Binding a minibinder to a bacterial DUF1801 protein

The target, a bacterial DUF1801 domain-containing protein, presents a site where aromatic and aliphatic side chains lie among lysines, arginines and polar amides. A binder must cover the nonpolar surfaces without stripping water from polar groups and leaving them unpaired.

Target sequence: MKTTANPKIDAWLDRAVQWQVEMRALRKILLQLPLQEELKWAKPCYTANGKNIVIMQPFKQQLALLFFQGSRLSDPAGVLCEQGPNSRLARRLEFTSVAGIEKLKPLVQNYV

Starting binder, 74 residues: SSDDWEDVDGMSREELVERMAEVFEDLVDKGAEDIYAEMLEYFEVKNPELRDLLLRDPELVREVIAAARRRRAQ

Modelled complex:
């Protein structure tokens, strides 16, 4: 079943000053997945079976999806951003445009 | 930004506690165990080194929860 749109996330997106169009495009993809949409830590968070799966996190230089340990991630092409001194860093997908979001839609759909 | 936690090495303990408390202020109606679980999940994706710190320093956890509760009361 698809995710039901949460009015708190509607309001949060309406207030966005950066990445608004891109976040709406990402949300459209996430709403097609069998997740629950919640506002956690002042960010859109997507959960399943009471567990956090992915959080939508805007940054100054890019928009990101941050995937929790419970998500079903596969990274055969090395597109997740795990760069750093600690190999336990969270897996991320980063975007800077709607076109980039649409290109990675099948990957996002496959991670859930 | 305040959400990236890349400048932690330059923070005093007090600064770290206050910055964490800002994130978790909305959760203070929950019991302490539930707030702690949320802190660990948040830092799993935001900064695994801080997650490890919270696991080994229970006094830090209590300080953050107390600060979050003080912020809510204001």
């Amino acid at each position: 079943m698809k995710t039901t749109a949460n009015p708190k996330i509607d309001a949060w997106l309406d207030r966005a000053v950066q990445w608004q169009v891109e976040m709406r495009a990402l949300r459209k993809i996430l709403l097609q997945l069998p997740l629950q949409e919640e506002l956690k830590w002042a960010k859109p968070c997507y959960t399943a079976n009471g567990k956090n799966i992915v959080i939508m996190q805007p940054f100054k230089q890019q928009l990101a999806l941050l995937f929790f340990q419970g998500s079903r991630l596969s990274d055969p092409a090395g597109v997740l951003c795990e760069q750093g001194p600690n190999s336990r860093l969270a897996r991320r997908l980063e975007f800077t445009s709607v076109a980039g979001i649409e290109k990675l839609k099948p990957l996002v759909q496959n991670y859930v | 930004s305040s959400d990236d936690w890349e400048d932690v090495d330059g923070m005093s303990r007090e600064e770290l506690v206050e910055r964490m408390a800002e994130v978790f202020e909305d959760l203070v109606d929950k019991g302490a165990e539930d707030i702690y679980a949320e802190m660990l999940e948040y830092f799993e994706v935001k900064n695994p080194e801080l997650r490890d710190l919270l696991l080994r320093d229970p006094e830090l956890v209590r300080e953050v929860i107390a600060a979050a509760r003080r912020r809510r009361a204001q």

All structures and binding verdicts here come from computation, not from experiment.

Replacements are always in the binder, and each mutant is built on the baseline, the best design so far. At the start, the binder's second helix lies against target W41, L66 and F68.

1. The first mutant combines L27H and E41Y. Binder L27, in a loop, grazes target W41, while E41, in helix 2, packs against that tryptophan and hydrogen-bonds to target N52. What the pair does is reduce predicted binding. No reliable pose emerges, so contacts cannot explain the loss, and the baseline stays.

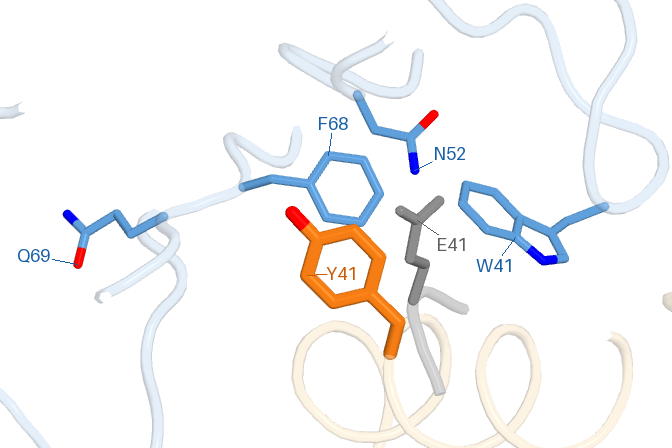
E41Y near target W41, N52, F68 and Q69, with the old side chain gray, the new one orange and target residues blue. Only one of the repeated predictions is pictured each time, with dashes for its possible hydrogen bonds; some don't hold up in repeat predictions, and the text doesn't count them.

2. L27H and E41Y, on either side of the comparison with target W41 unchanged, are now joined by Y36F, at a helix 2 position with no steady target contact. Seemingly, this mutant's computed affinity is lower than the baseline's. Its placement is again uncertain: removing the Y36 hydroxyl does not rescue the pair, and nothing is kept.

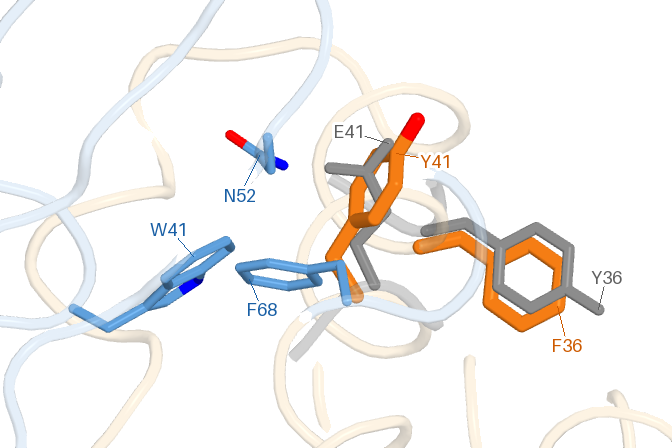
E41Y and Y36F, with target W41, N52 and F68.

3. E41Y is paired with A37S, which replaces a helix 2 alanine lacking regular contact with the target. After these replacements, the binder is predicted to hold on more loosely, and they are dropped. The complex remains ill defined. E41Y is common to all the mutants so far, but has never been tested alone.

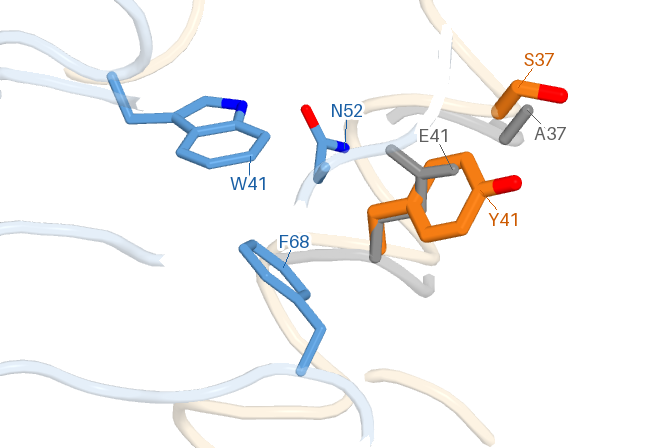
E41Y and A37S, with target W41, N52 and F68.

4. G10E, at a noncontacting loop position, accompanies E41Y and K46L. Binder K46, in helix 2, hydrogen-bonds to target Q57 and rests on L66. What the set does is leave predicted binding about as it was, so the baseline stands. In a shifted pose, Y41 packs against target W41, N52 and F68, and L46 against Q57 and L66. The new packing may be offset by the hydrogen bonds both positions give up.

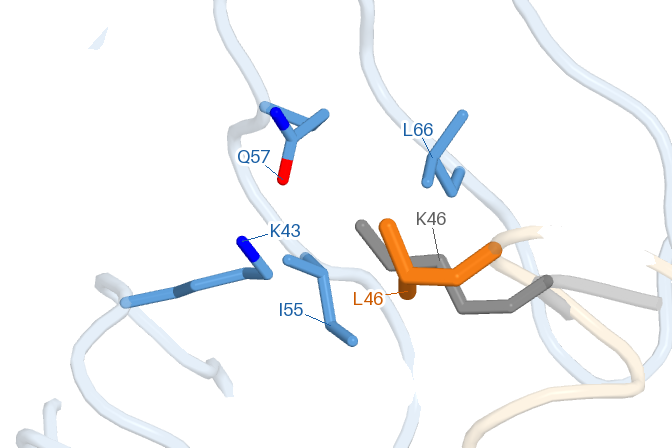
K46L among target K43, I55, Q57 and L66.

5. K46F replaces the same lysine beside target Q57 and L66, while R19H alters a helix 1 residue with no steady contact. The mutant's modelled affinity appears higher, and it becomes the baseline. F46 spreads across target K43, I55, Q57 and L66. A neutral, nonpolar side chain plausibly suits this patch better than a lysine near target K43, although R19H may contribute.

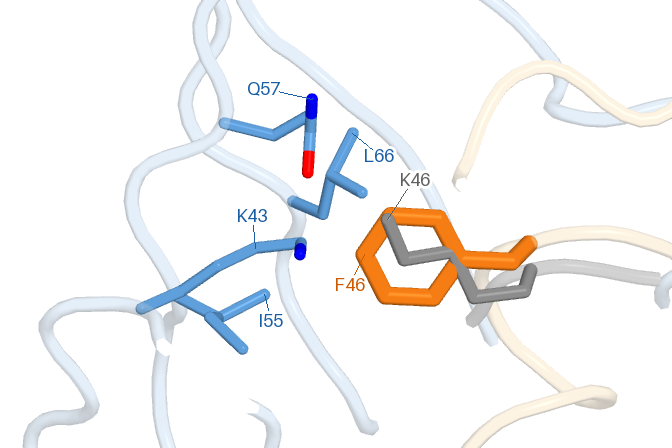
K46F among target K43, I55, Q57 and L66.

6. Y42R, V45W and D52S come together. Binder Y42 packs against target W41; V45 covers L66, F68 and A90, its backbone bonding to Q83; and D52, in helix 3, brushes N86. After these replacements, the binder is predicted to hold on far more loosely, and all are discarded. No dependable pose remains. Arginine may be a poor substitute for the aromatic ring, or tryptophan too bulky for the valine's place.

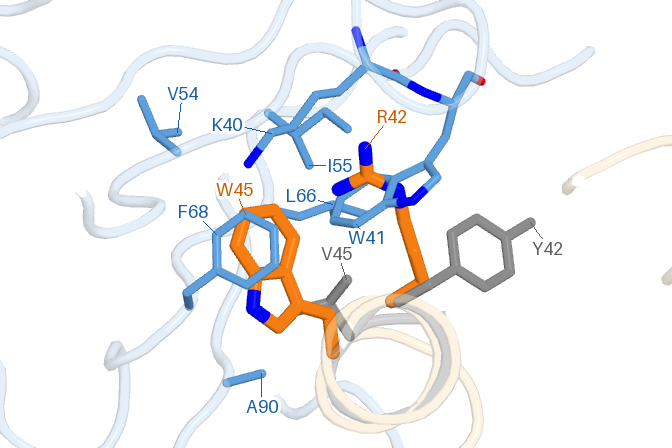
V45W and Y42R laid onto the earlier pose, near target W41, I55, L66 and F68.

7. E41L replaces the glutamate that bonds to target N52 and touches F68, and D52E lengthens the aspartate near target N86. What they do is weaken predicted binding, leaving the baseline in place. L41 packs against target W41 and F68 but cannot hydrogen-bond to N52, and E52 finds no steady partner. The pose moves, and binder D3 trades its salt bridge with target K43 for one with K60. Nonpolar packing alone may be insufficient at binder position 41.

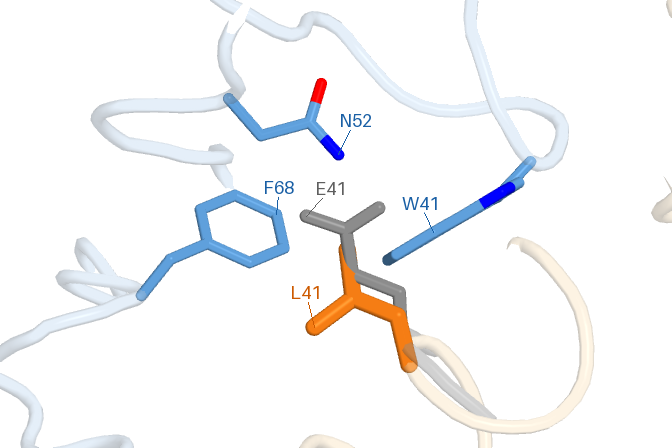
E41L beside target W41, N52 and F68.

8. F24Y and E38P join E41Y. Binder F24, in helix 1, packs against target W41, E38 hydrogen-bonds to it, and E41 bonds to N52. The computed affinity seems far lower, and the mutant is rejected. With no trustworthy pose, the cause is open, but proline lacks a backbone NH and could distort helix 2.

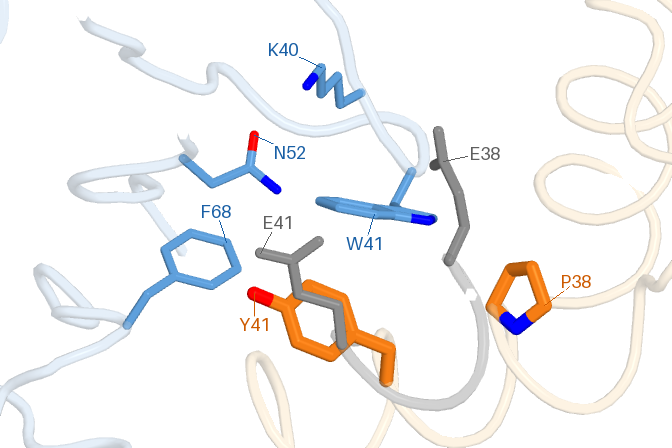
E41Y and E38P near target K40, W41, N52 and F68.

9. L27H returns with F46L and E49S. Binder L27 skims target W41, F46 covers K43, I55, Q57 and L66, and E49, in helix 3, grazes N86. After these replacements, the binder is predicted to hold on more tightly, and all enter the baseline. H27 packs against target W41 and bonds to its backbone, uniting a flat ring with a polar contact. The pose shifts: L46 meets target Q57, F59 and L66, its backbone bonds to R92, and binder D4 pairs with K60. S49 has no steady contact. The gain probably reflects this whole rearrangement.

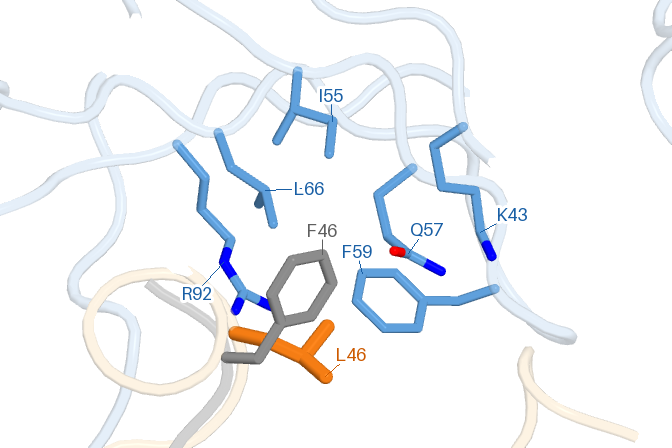
F46L among target K43, I55, Q57, F59, L66 and R92.

10. E6L changes a loop residue lightly touching target F59 and Q62, and E38D shortens one whose backbone bonds to target W41. What they do is leave modelled binding essentially unchanged, and neither is kept. D38 preserves the backbone bond, while L6 only brushes Q62. Binder D3 and D4 lose their salt bridges to target K43 and K60, suggesting that these pairs are dispensable in this setting.

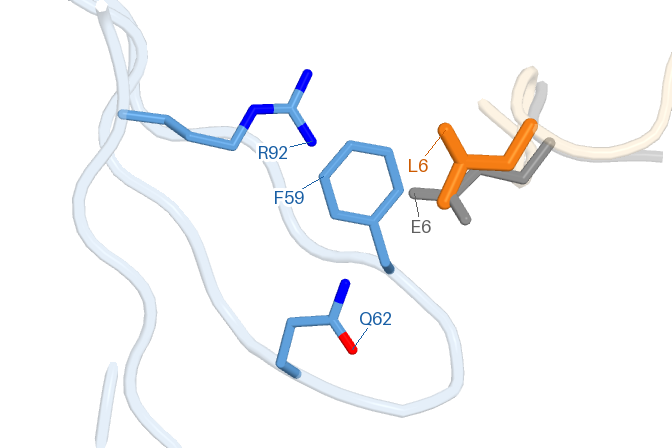
E6L near target F59, Q62 and R92.

11. D3E, V23I and L46F alter, respectively, the salt bridge to target K43, a helix 1 contact with W41, and the leucine against Q57, F59 and L66. Seemingly, the predicted affinity is far lower, so the baseline holds. E3 loses its partner, I23 stays on W41, and F46 resumes its earlier contacts without the R92 bond. The pose shifts, separating binder D4 from target K60. Since phenylalanine belonged to an earlier improvement, its value probably depends on its neighbours.

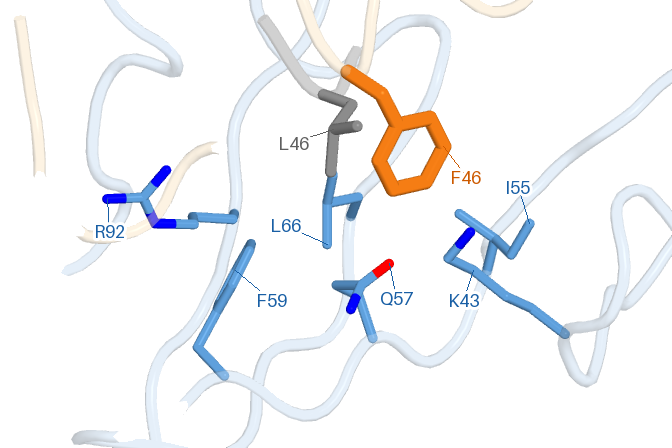
L46F among target K43, I55, Q57, F59, L66 and R92.

12. D4N, E41R and L46R replace the aspartate paired with target K60, the glutamate bonded to N52 and the leucine beside F59 and L66. Afterwards the binder is expected to hold on far more loosely, and none is retained. No convincing pose is found. Every replacement makes the binder more positive, which plausibly disfavors a site bearing K43, K60 and R92.

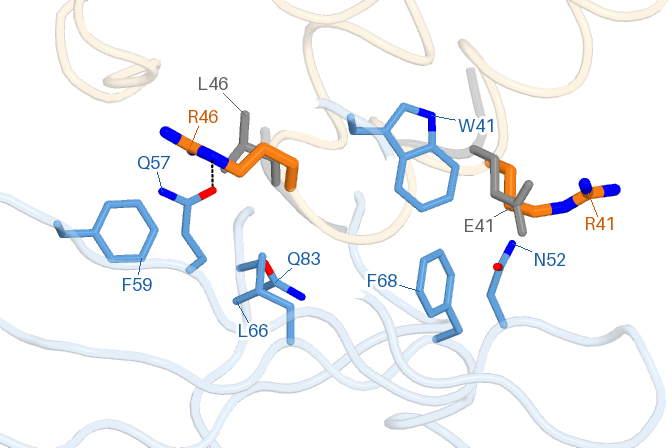
L46R and E41R near target W41, N52, Q57, F59, L66 and F68.

13. D3E, at the salt bridge to target K43, is paired with Y42W. Binder Y42 now packs against target W41 and I55 and hydrogen-bonds to Q57. What the pair does is sharply reduce predicted binding, and it is set aside. The pose changes, E3 is unpaired, and W42 retains only target W41. Tryptophan may lack the fit and hydroxyl this position uses, though D3E could share the responsibility.

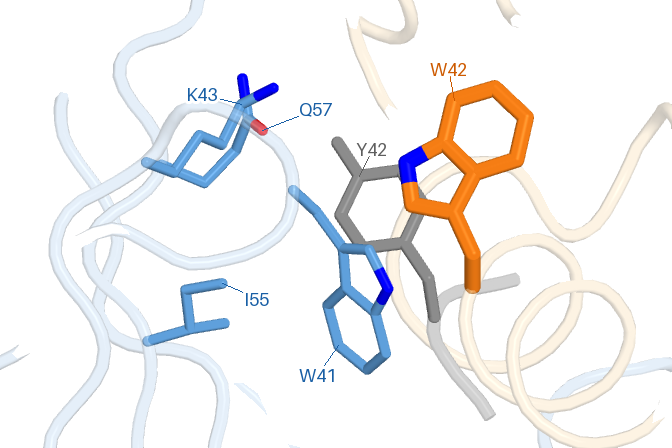
Y42W near target W41, K43, I55 and Q57.

14. W5F and G10E, both at loop positions without steady contacts, accompany E41Y. Binder E41 packs against target W41 and F68 and bonds to N52. The computed affinity appears far higher, making this the baseline. Y41 keeps all those partners, plausibly offering a ring to the aromatics and a hydroxyl to the amide. Elsewhere, binder D7 pairs with target K60, D4 meets F59 and H27 reaches K40. Given its earlier showings, tyrosine seems to need a suitable background and cannot take sole credit.

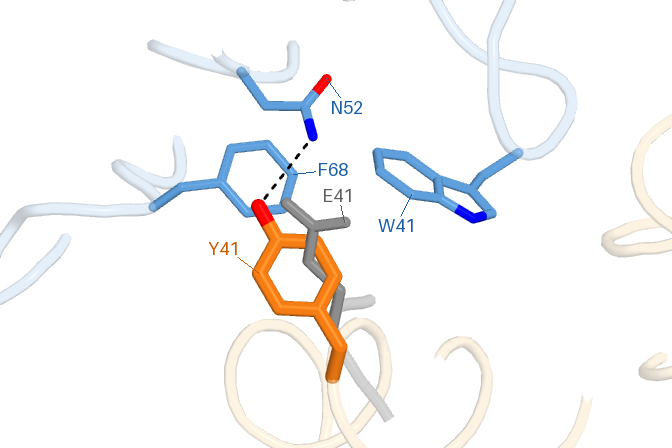
E41Y beside target W41, N52 and F68.

15. E38S and V45S place serines in helix 2. Binder E38 packs against and bonds to target W41, and V45 covers L66 and F68. After these replacements, the predicted hold is far looser, and the baseline remains. The binder has no well-defined pose; small polar side chains would probably leave these nonpolar surfaces poorly covered.

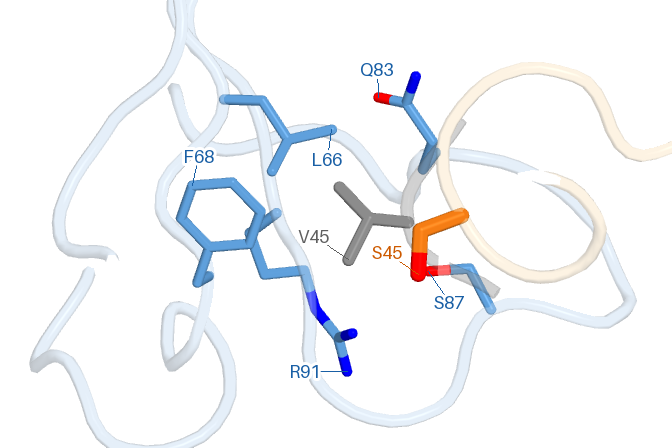
V45S near target L66, F68, Q83, S87 and R91.

16. Y36F and L53R change residues in helices 2 and 3, neither in steady contact with the target. What they do is boost predicted binding, and both are carried forward. The new side chains also stay clear of the target, so contacts do not explain the gain. An effect on the binder's own fold is possible.

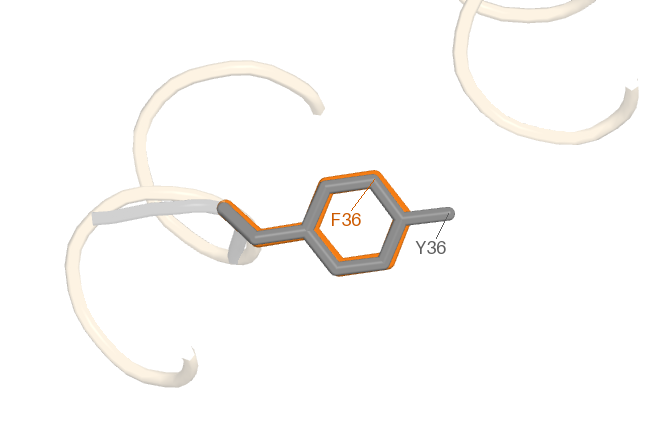
Y36F, with no target residue close enough to be drawn.

17. D4E lengthens the aspartate that packs against target F59 and pairs with K60, while P48I replaces a noncontacting helix 3 proline. Seemingly, the modelled affinity is far lower, and both are rejected. E4 merely grazes F59, and I48 grazes N86. In the shifted pose, binder E6 also loses its contacts with F59 and K60. Either the longer acid or the loss of proline's rigidity may displace the binder.

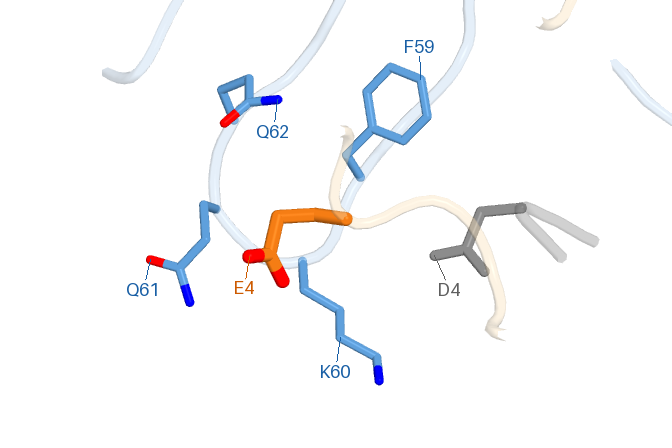
D4E near target F59, K60, Q61 and Q62, with the old binder laid onto the new pose.

The best design is mutant 16, predicted to bind far better than the start and with a confidently modelled interface. It carries W5F, G10E, R19H, L27H, Y36F, E41Y, K46L, E49S and L53R.

Final binder: SSDDFEDVDEMSREELVEHMAEVFEDHVDKGAEDIFAEMLYYFEVLNPSLRDRLLRDPELVREVIAAARRRRAQ

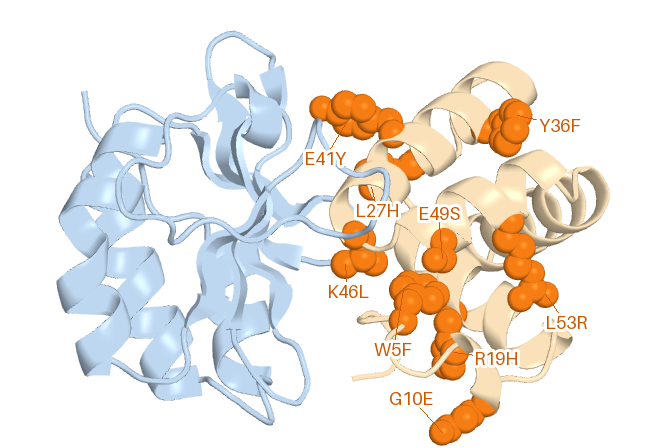
The final complex, with the target pale blue, the binder pale orange and side chains that differ from the start as orange spheres.

The predictions favor a binder that surrounds target W41, using V23, F24, H27, E38, Y41 and Y42. Binder positions 27 and 41 suit rings that can also hydrogen-bond, to the W41 backbone and N52 respectively, though only in some backgrounds. Position 42 favors tyrosine, which finally bonds to target K43. Compact nonpolar residues serve at binder position 45, against target L66 and F68, and at 46, against Q57 and F59. Acidic D4, E6 and D7 complement target K60.

The predictions disfavor mutants with arginine at binder positions 41, 42 or 46, tryptophan at 42 or 45, serine at 45, proline or serine at 38, or lengthened acids at 3 or 4. Each was tried only alongside other replacements, so these are cautions rather than isolated effects.